User: What is the target, and where does the binder sit?

Model: The target is a VOC family protein from Bacteroidota. The site spans a face of its strands, two short helical stretches and the surrounding loops.

User: I am starting from a 93-residue minibinder.

Target sequence: MKVLNPYLNFNGNTEEVFNFYKSVFGGEFSTLMRFKDVPADVPMDGCVDTEGNKPAENEGEKIMHIALPIGNNILMASDVPSHMEQVKGGTNTSLSISVESKKEADSIFAALSEGGTVIMPIDNMFWGDYFGMLTDKFGIQWMVNFNAQQQ

Starting binder: MKFIKLSEESKEKFKEYFEKMRENLPEEYQPLIDQVLELIEKGQLDLYEVAFIYNGFKFIEESLKQGGSLKDEAEAAYNNVMRAVMKALKKRQ

Predicted complex (target, then binder):
Amino acid sequence: MKVLNPYLNFNGNTEEVFNFYKSVFGGEFSTLMRFKDVPADVPMDGCVDTEGNKPAENEGEKIMHIALPIGNNILMASDVPSHMEQVKGGTNTSLSISVESKKEADSIFAALSEGGTVIMPIDNMFWGDYFGMLTDKFGIQWMVNFNAQQQ
Amino acid sequence: MKFIKLSEESKEKFKEYFEKMRENLPEEYQPLIDQVLELIEKGQLDLYEVAFIYNGFKFIEESLKQGGSLKDEAEAAYNNVMRAVMKALKKRQ
């Protein structure tokens, strides 16, 4: 086994989501590819639906693949093309982040929860961790944890 | 759900590019490309499905040119694309 990396799917807003994550975690995208990144000499003009309509102009701008390095892992995602089965979120998956201080925990938790829903406000837990849980404004669940005993 | 049919000219150009990638990619990818070429010929893939698959293979090809450091990421992206496209194809049948 080499690595475990999260791979997310969104219904057309992946770039907005990843710009938000970049603003929270910092860094740079290691990869960004769009559907329109096909050779320029592929003729698109004759490609129409059963009613003769051309595809929507923004379909080509959607994200084929994007990657943001975060710590030792890479957060990755794609958009689902509009004609395919769109994804829906669940409640059984979370991304857990371990940070190096309470100050970092507070900053990331506040930024991620903006426009979202706090599940468990970040605070000192009776088991010793500084911990919180949230669903961000794009429906992704997060845990933010700081363990002062990380030796 | 709108299926965007490829024109015959677009089919020809995509087939040309898939043939080039078939020549440049390791032997293990050749049967996959051959399956895609057959689906394109039969008109079973729409414009964005073909473009999506093309970009997946192109990312693999580019990752190998860079010494393979992005190969696992490229395969994850490709597998995600192929799973979605194959599911959509089965629903249309």
């Amino acid at each position: 086994m080499k690595v475990l990396n999260p791979y997310l799917n969104f219904n057309g807003n992946t770039e907005e989501v990843f710009n938000f994550y970049k603003s929270v975690f910092g860094g740079e995208f290691s990869t960004l590819m769009r559907f329109k990144d096909v050779p320029a000499d592929v003729p698109m003009d004759g490609c129409v639906d059963t009613e003769g309509n051309k595809p929507a102009e923004n379909e080509g701008e959607k994200i084929m693949h994007i990657a943001l390095p975060i710590g030792n892992n890479i957060l990755m995602a794609s958009d689902v093309p509009s004609h395919m089965e769109q994804v829906k979120g669940g409640t059984n998956t979370s991304l857990s982040i371990s940070v190096e201080s309470k100050k970092e925990a507070d900053s990331i938790f506040a930024a991620l929860s903006e426009g979202g829903t706090v599940i468990m406000p970040i605070d000192n837990m009776f088991w010793g961790d500084y911990f919180g849980m949230l669903t961000d404004k794009f429906g992704i669940q997060w845990m933010v944890n700081f363990n002062a005993q990380q030796q | 759900m709108k299926f965007i049919k490829l024109s015959e000219e677009s089919k020809e150009k995509f087939k040309e590019y898939f043939e080039k990638m078939r020549e440049n990619l390791p032997e293990e990818y050749q049967p996959l490309i051959d399956q895609v070429l057959e689906l394109i010929e039969k008109g079973q893939l729409d414009l964005y499905e073909v473009a999506f698959i093309y970009n997946g293979f192109k990312f693999i090809e580019e990752s190998l040119k860079q010494g393979g450091s992005l190969k696992d990421e490229a395969e994850a992206a490709y597998n995600n694309v192929m799973r979605a496209v194959m599911k959509a194809l089965k629903k249309r049948q």

How are its variants compared?

Model: Each is ranked against the parent sequence, meaning the best design so far. All structures and outcomes are computed predictions, judged at the interface, rather than measurements. Mutations are always in the binder.

User: What happens with Glu8 to Pro, Asn55 to Phe and Lys91 to Arg?

Model: This variant ranks better and becomes the parent sequence. Asn55 hydrogen-bonds to the target backbone at Arg34 and Phe35, whereas Phe55 lies against target Met33, Asp37, Val38 and Met64, a largely nonpolar patch that plausibly suits a ring. Arg91 gains a salt bridge to target Glu85, and position 8 has no steady contact. No single mutation can take the credit.

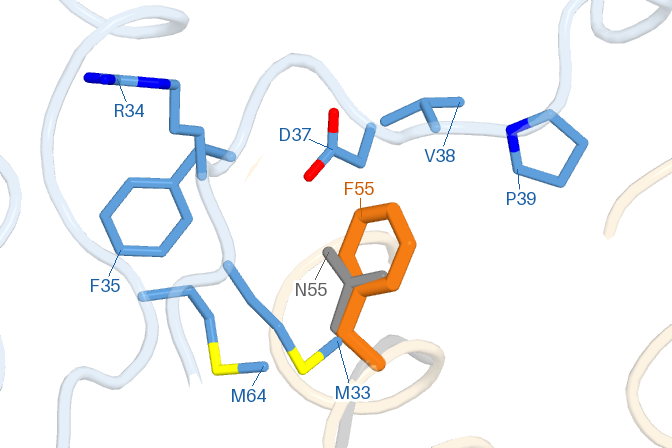
Asn55 to Phe near target Met33, Val38 and Met64, with the old side chain gray, the new one orange and target residues blue. These views use one predicted model apiece and draw its polar contacts as dashes; some don't hold up in repeat predictions, and the text doesn't count them.

User: And Ala51 to Phe?

Model: It ranks better and is kept. Alanine only grazes target Val38, while phenylalanine reaches target Phe35, Val38 and Met44, probably filling hydrophobic space that a methyl group leaves empty.

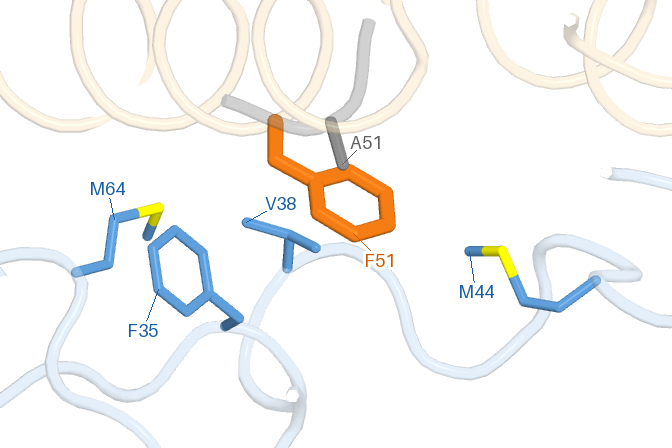
Ala51 to Phe among target Phe35, Val38, Met44 and Met64.

User: What about Lys2 to Pro, Phe3 to Pro and Phe52 to Pro?

Model: Together they rank far worse. Position 2 loses its backbone hydrogen bond with target His83, and position 52 loses contact with target Pro81. Proline lacks an amide hydrogen and restricts the backbone, so it may disturb both the opening loop and helix 3.

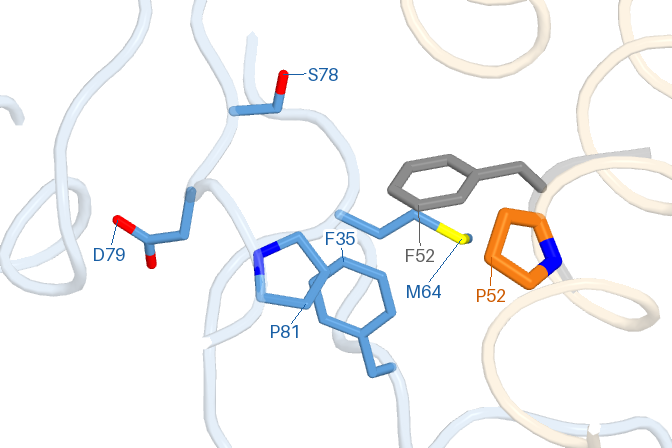
Phe52 to Pro beside target Phe35, Met64 and Pro81.

User: How do Phe3 to Leu, Lys5 to Ile, Ser10 to Thr and Lys13 to Tyr fare?

Model: The variant ranks better, and all four carry forward. Where Ser10 only brushes the target, Thr10 hydrogen-bonds to its Pro43 backbone and touches its Cys47. Tyr13 replaces a salt bridge to target Asp41 with a hydrogen bond. Contacts at positions 3 and 5 are unchanged, so a closer fit of helix 1 may be responsible.

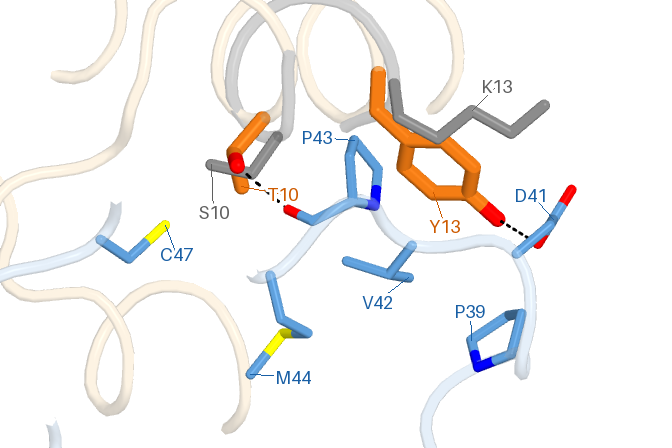
Lys13 to Tyr and Ser10 to Thr along target Asp41, Pro43 and Cys47.

User: What about Phe14 to Arg, Leu47 to Met, Glu49 to Lys and Glu73 to Ser?

Model: This ranks far worse, with no reliable placement of the binder. In the parent sequence, Phe14 touches target Val42, and Glu73 hydrogen-bonds to target Ser30, Thr31 and His65. Charging the first or shortening the second could hurt, as could the other mutations.

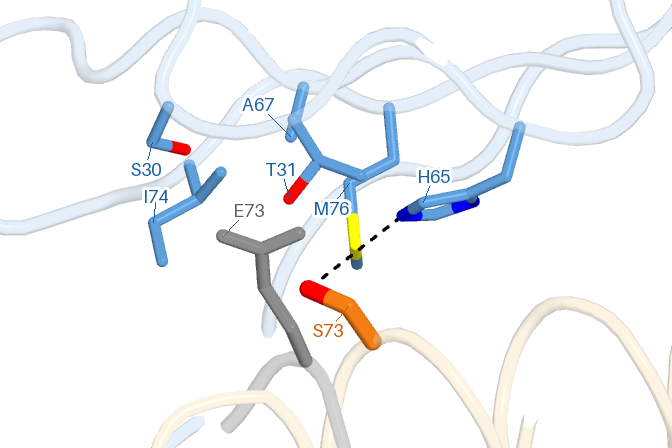
Glu73 to Ser near target Ser30, Thr31 and His65.

User: Glu75 to Tyr alone?

Model: It ranks about the same and is not kept. A salt bridge with target Lys2 becomes a hydrogen bond and packing against that lysine, apparently an even trade.

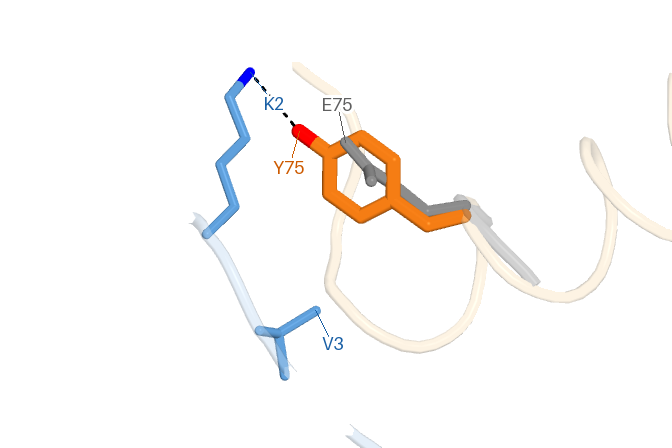
Glu75 to Tyr beside target Lys2 and Val3.

User: And Tyr13 to Phe, Phe55 to Asn, Phe59 to Met and Asp72 to Pro?

Model: That combination ranks far worse. Phe13 lacks the hydroxyl to bond with target Asp41. Asn55 bonds to the backbone of target Asp37 but loses target Val38. Met59 trades target Thr31 for His65, and Pro72 trades target Val3 for Ile74. The missing hydroxyl and reduced aromatic packing are possible causes.

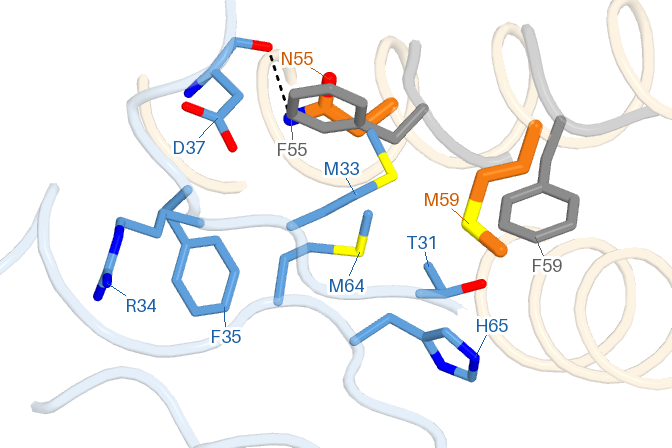
Phe55 to Asn and Phe59 to Met near target Met33, Asp37 and His65.

User: What comes of Phe51 to Trp, Tyr54 to Trp, Asp72 to Met and Glu73 to Ala?

Model: The variant ranks far worse, and its docking is uncertain. Tryptophans may crowd the area around target Val38, which Phe51 and Tyr54 both touch, while alanine cannot supply Glu73's side-chain hydrogen bonds.

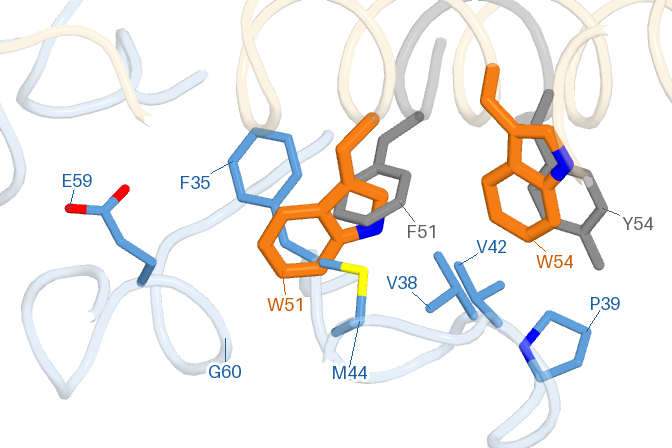
Phe51 to Trp and Tyr54 to Trp near target Phe35, Val38 and Pro39.

User: What does Asp72 to Ile do?

Model: The ranking is essentially unchanged, so the parent sequence stays. Isoleucine keeps the contact with target Val3 and adds target Lys2, suggesting that extra packing here offers little.

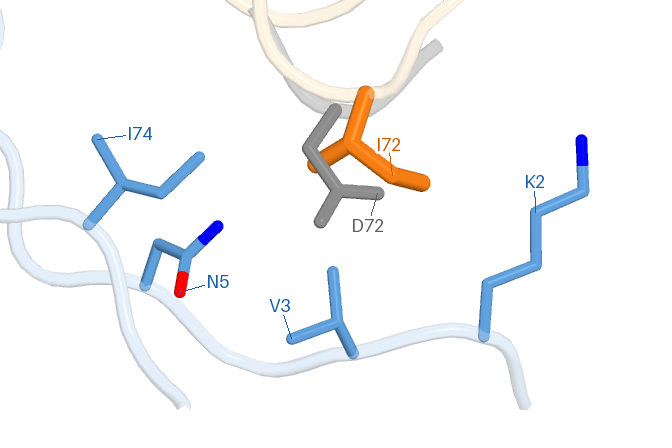
Asp72 to Ile beside target Lys2 and Val3.

User: How about Leu3 to Ser, Tyr54 to Met and Asp72 to Met?

Model: These rank worse. Ser3 remains peripheral, Met54 retains target Val38 and Pro39, and Met72 adds target Ile74, which explains little. Losses elsewhere may matter: binder Phe51 leaves target Phe35, and binder Ser7 and Glu73 lose hydrogen bonds to target Asp45 and His65, respectively.

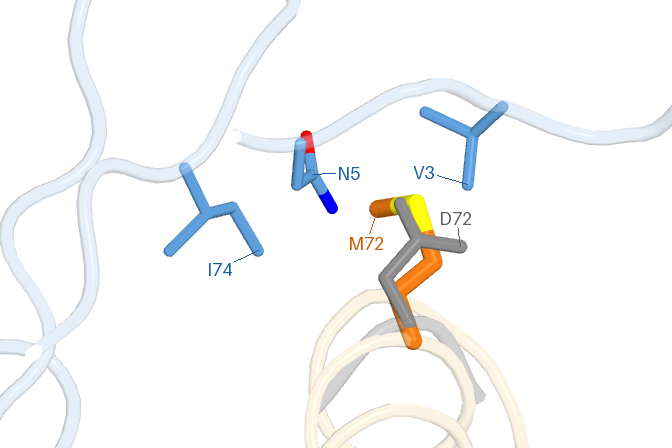
Asp72 to Met near target Val3, Asn5 and Ile74.

User: And Phe52 to Lys, Asp72 to Pro and Ala77 to Leu?

Model: This variant ranks better and becomes the parent sequence. Leu77 reaches target His65, where alanine has no steady contact. Lys52 keeps target Phe35 and Met64, presumably through its hydrocarbon stem, but gives up target Ser78 and Pro81. Pro72 stays against target Val3. Leucine's reach may help, though it is not tested alone.

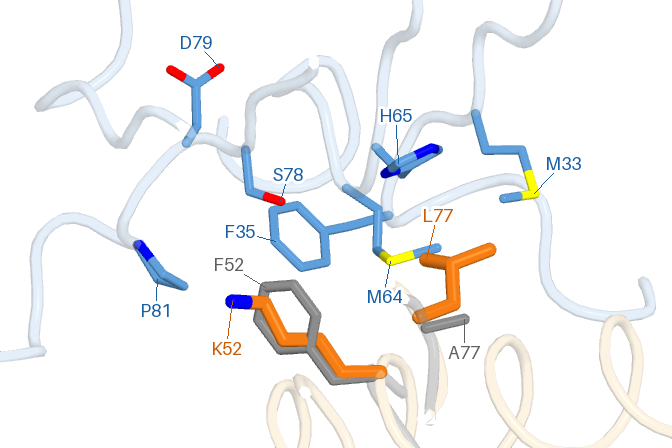
Phe52 to Lys and Ala77 to Leu near target Phe35, Met64 and His65.

User: What about Leu77 to Tyr?

Model: Tyrosine ranks worse. Both residues rest against target His65, so the contacts do not explain the difference; the ring may be too bulky.

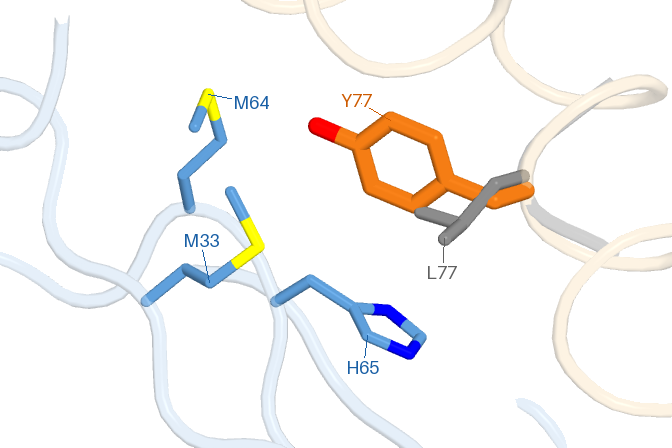
Leu77 to Tyr beside target Met33, Met64 and His65.

User: Met1 to Leu, Phe14 to Arg, Glu73 to Asn and Asn80 to Leu?

Model: They rank far worse, yielding no trustworthy complex. Leucine cannot reproduce Asn80's hydrogen bond to target Tyr7. Arg14 again accompanies the loss of Glu73, so their effects cannot be separated.

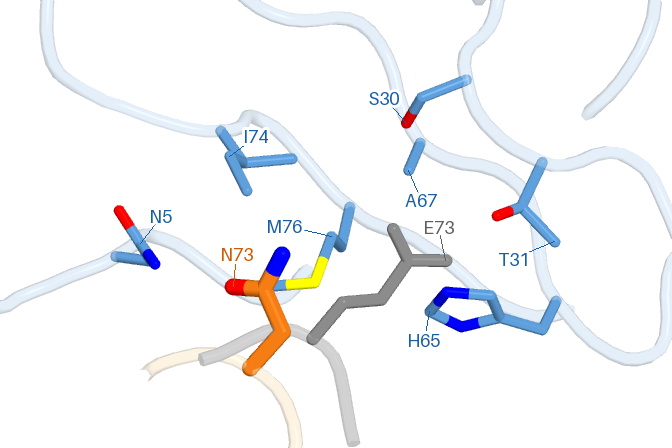
Glu73 to Asn, with the variant laid onto the earlier design's pose, near target Ser30, Thr31 and His65.

User: How do Leu3 to Val, Tyr13 to Gln, Asp46 to Ser and Phe55 to Val fare?

Model: This set also ranks far worse, without a dependable pose. The smaller side chains may fail to maintain Tyr13's bond to target Asp41, Asp46's bond to target His83, or Phe55's hydrophobic contacts.

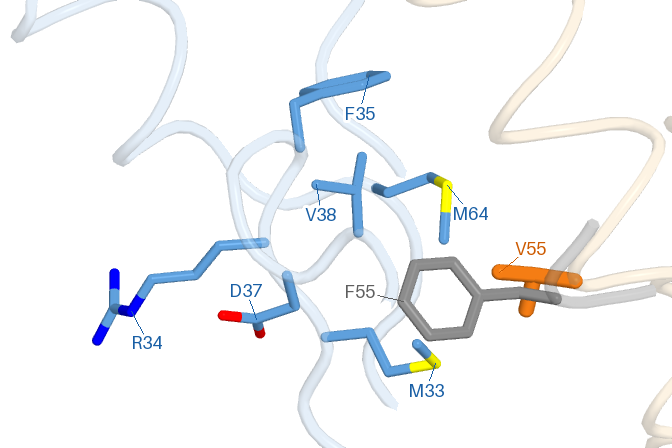
Phe55 to Val among target Met33, Val38 and Met64.

User: What about Ser7 to Gln, Leu77 to Ser and Asn80 to Met?

Model: The result ranks far worse. Position 7 moves its hydrogen bond from the backbone of target Asp45 to that of Gly46. Ser77 loses target His65, and Met80 touches target Tyr7 without the former hydrogen bond. Either loss could contribute.

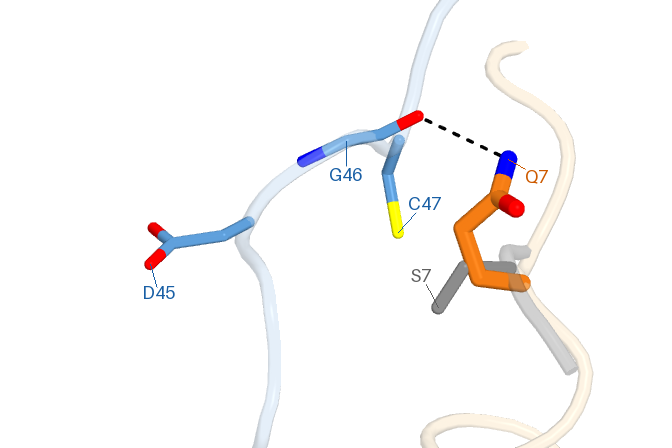
Ser7 to Gln beside target Asp45, Gly46 and Cys47.

User: And Met1 to Gln, Ile5 to Leu, Glu73 to His and Leu77 to Tyr?

Model: This variant ranks worse. Gln1 gains a hydrogen bond to the backbone of target Glu85, and Leu5 preserves the backbone pairing with target Val48. However, His73 has no lasting contact in place of glutamate's network, and Tyr77 is already unfavorable alone.

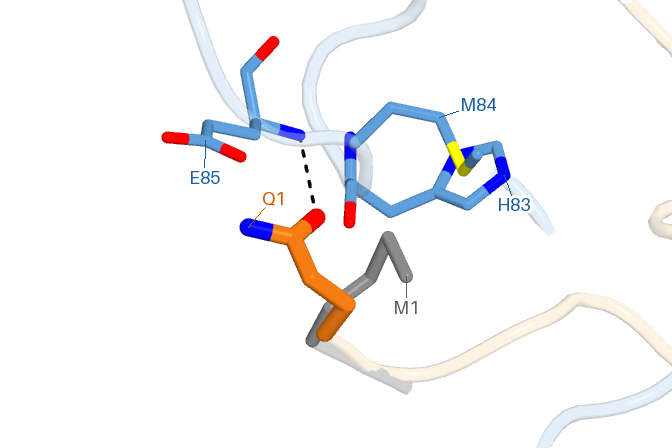
Met1 to Gln beside target His83, Met84 and Glu85.

User: What happens with Ile5 to Leu, Pro72 to Phe and Glu73 to Ile?

Model: It ranks worse than the parent sequence. Positions 5 and 72 keep their partners, but Ile73 merely skims target Ser30 and Thr31. The lost hydrogen bonds are the likeliest explanation.

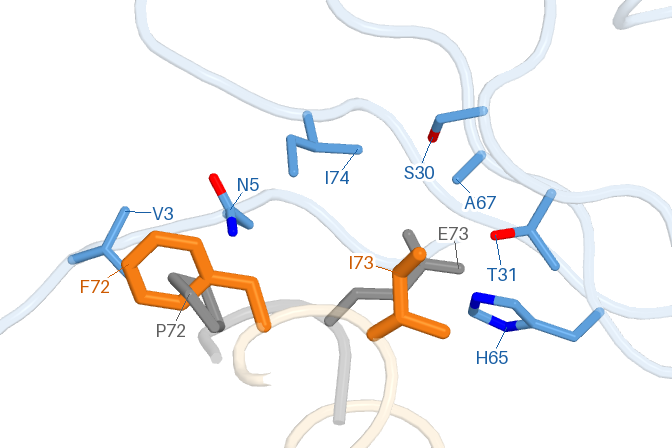
Glu73 to Ile and Pro72 to Phe near target Val3, Ser30, Thr31 and His65.

User: Which design is best overall?

Model: The variant that adds Lys52, Pro72 and Leu77 to the mutations kept earlier. It ranks far better than the start, and its interface is confidently predicted.

Final binder: MKLIILSPETKEYFKEYFEKMRENLPEEYQPLIDQVLELIEKGQLDLYEVFKIYFGFKFIEESLKQGGSLKPEAEALYNNVMRAVMKALKRRQ

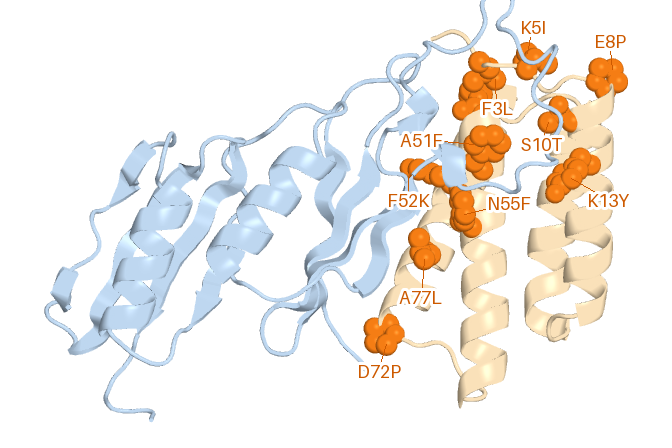
The final complex, with the target pale blue, the binder pale orange and side chains that differ from the start as orange spheres.

User: What does this target want from a binder?

Model: The predictions favor aromatic side chains on helix 3 against target Met33, Phe35, Val38, Met44 and Met64. Binder Phe51 has the clearest support because it helps alone, while Phe55 is supported only by combined mutations. Along the target loop from Asp41 to Cys47, they favor binder Thr10 and Tyr13, which combine packing with hydrogen bonds.

On helix 4, they favor Glu73 facing target Ser30, Thr31 and His65, a medium-sized nonpolar Leu77 against target His65, and a polar Asn80 bonding to target Tyr7. Every variant replacing Glu73 or Asn80 ranks worse or far worse, though each carries other mutations too. Binder positions 72 and 75 appear more tolerant.

The predictions argue against tyrosine at binder position 77. With less certainty, since these mutations come in groups, they also favor avoiding prolines at positions 2, 3 and 52, arginine at 14, tryptophans at 51 and 54, and smaller side chains at 55.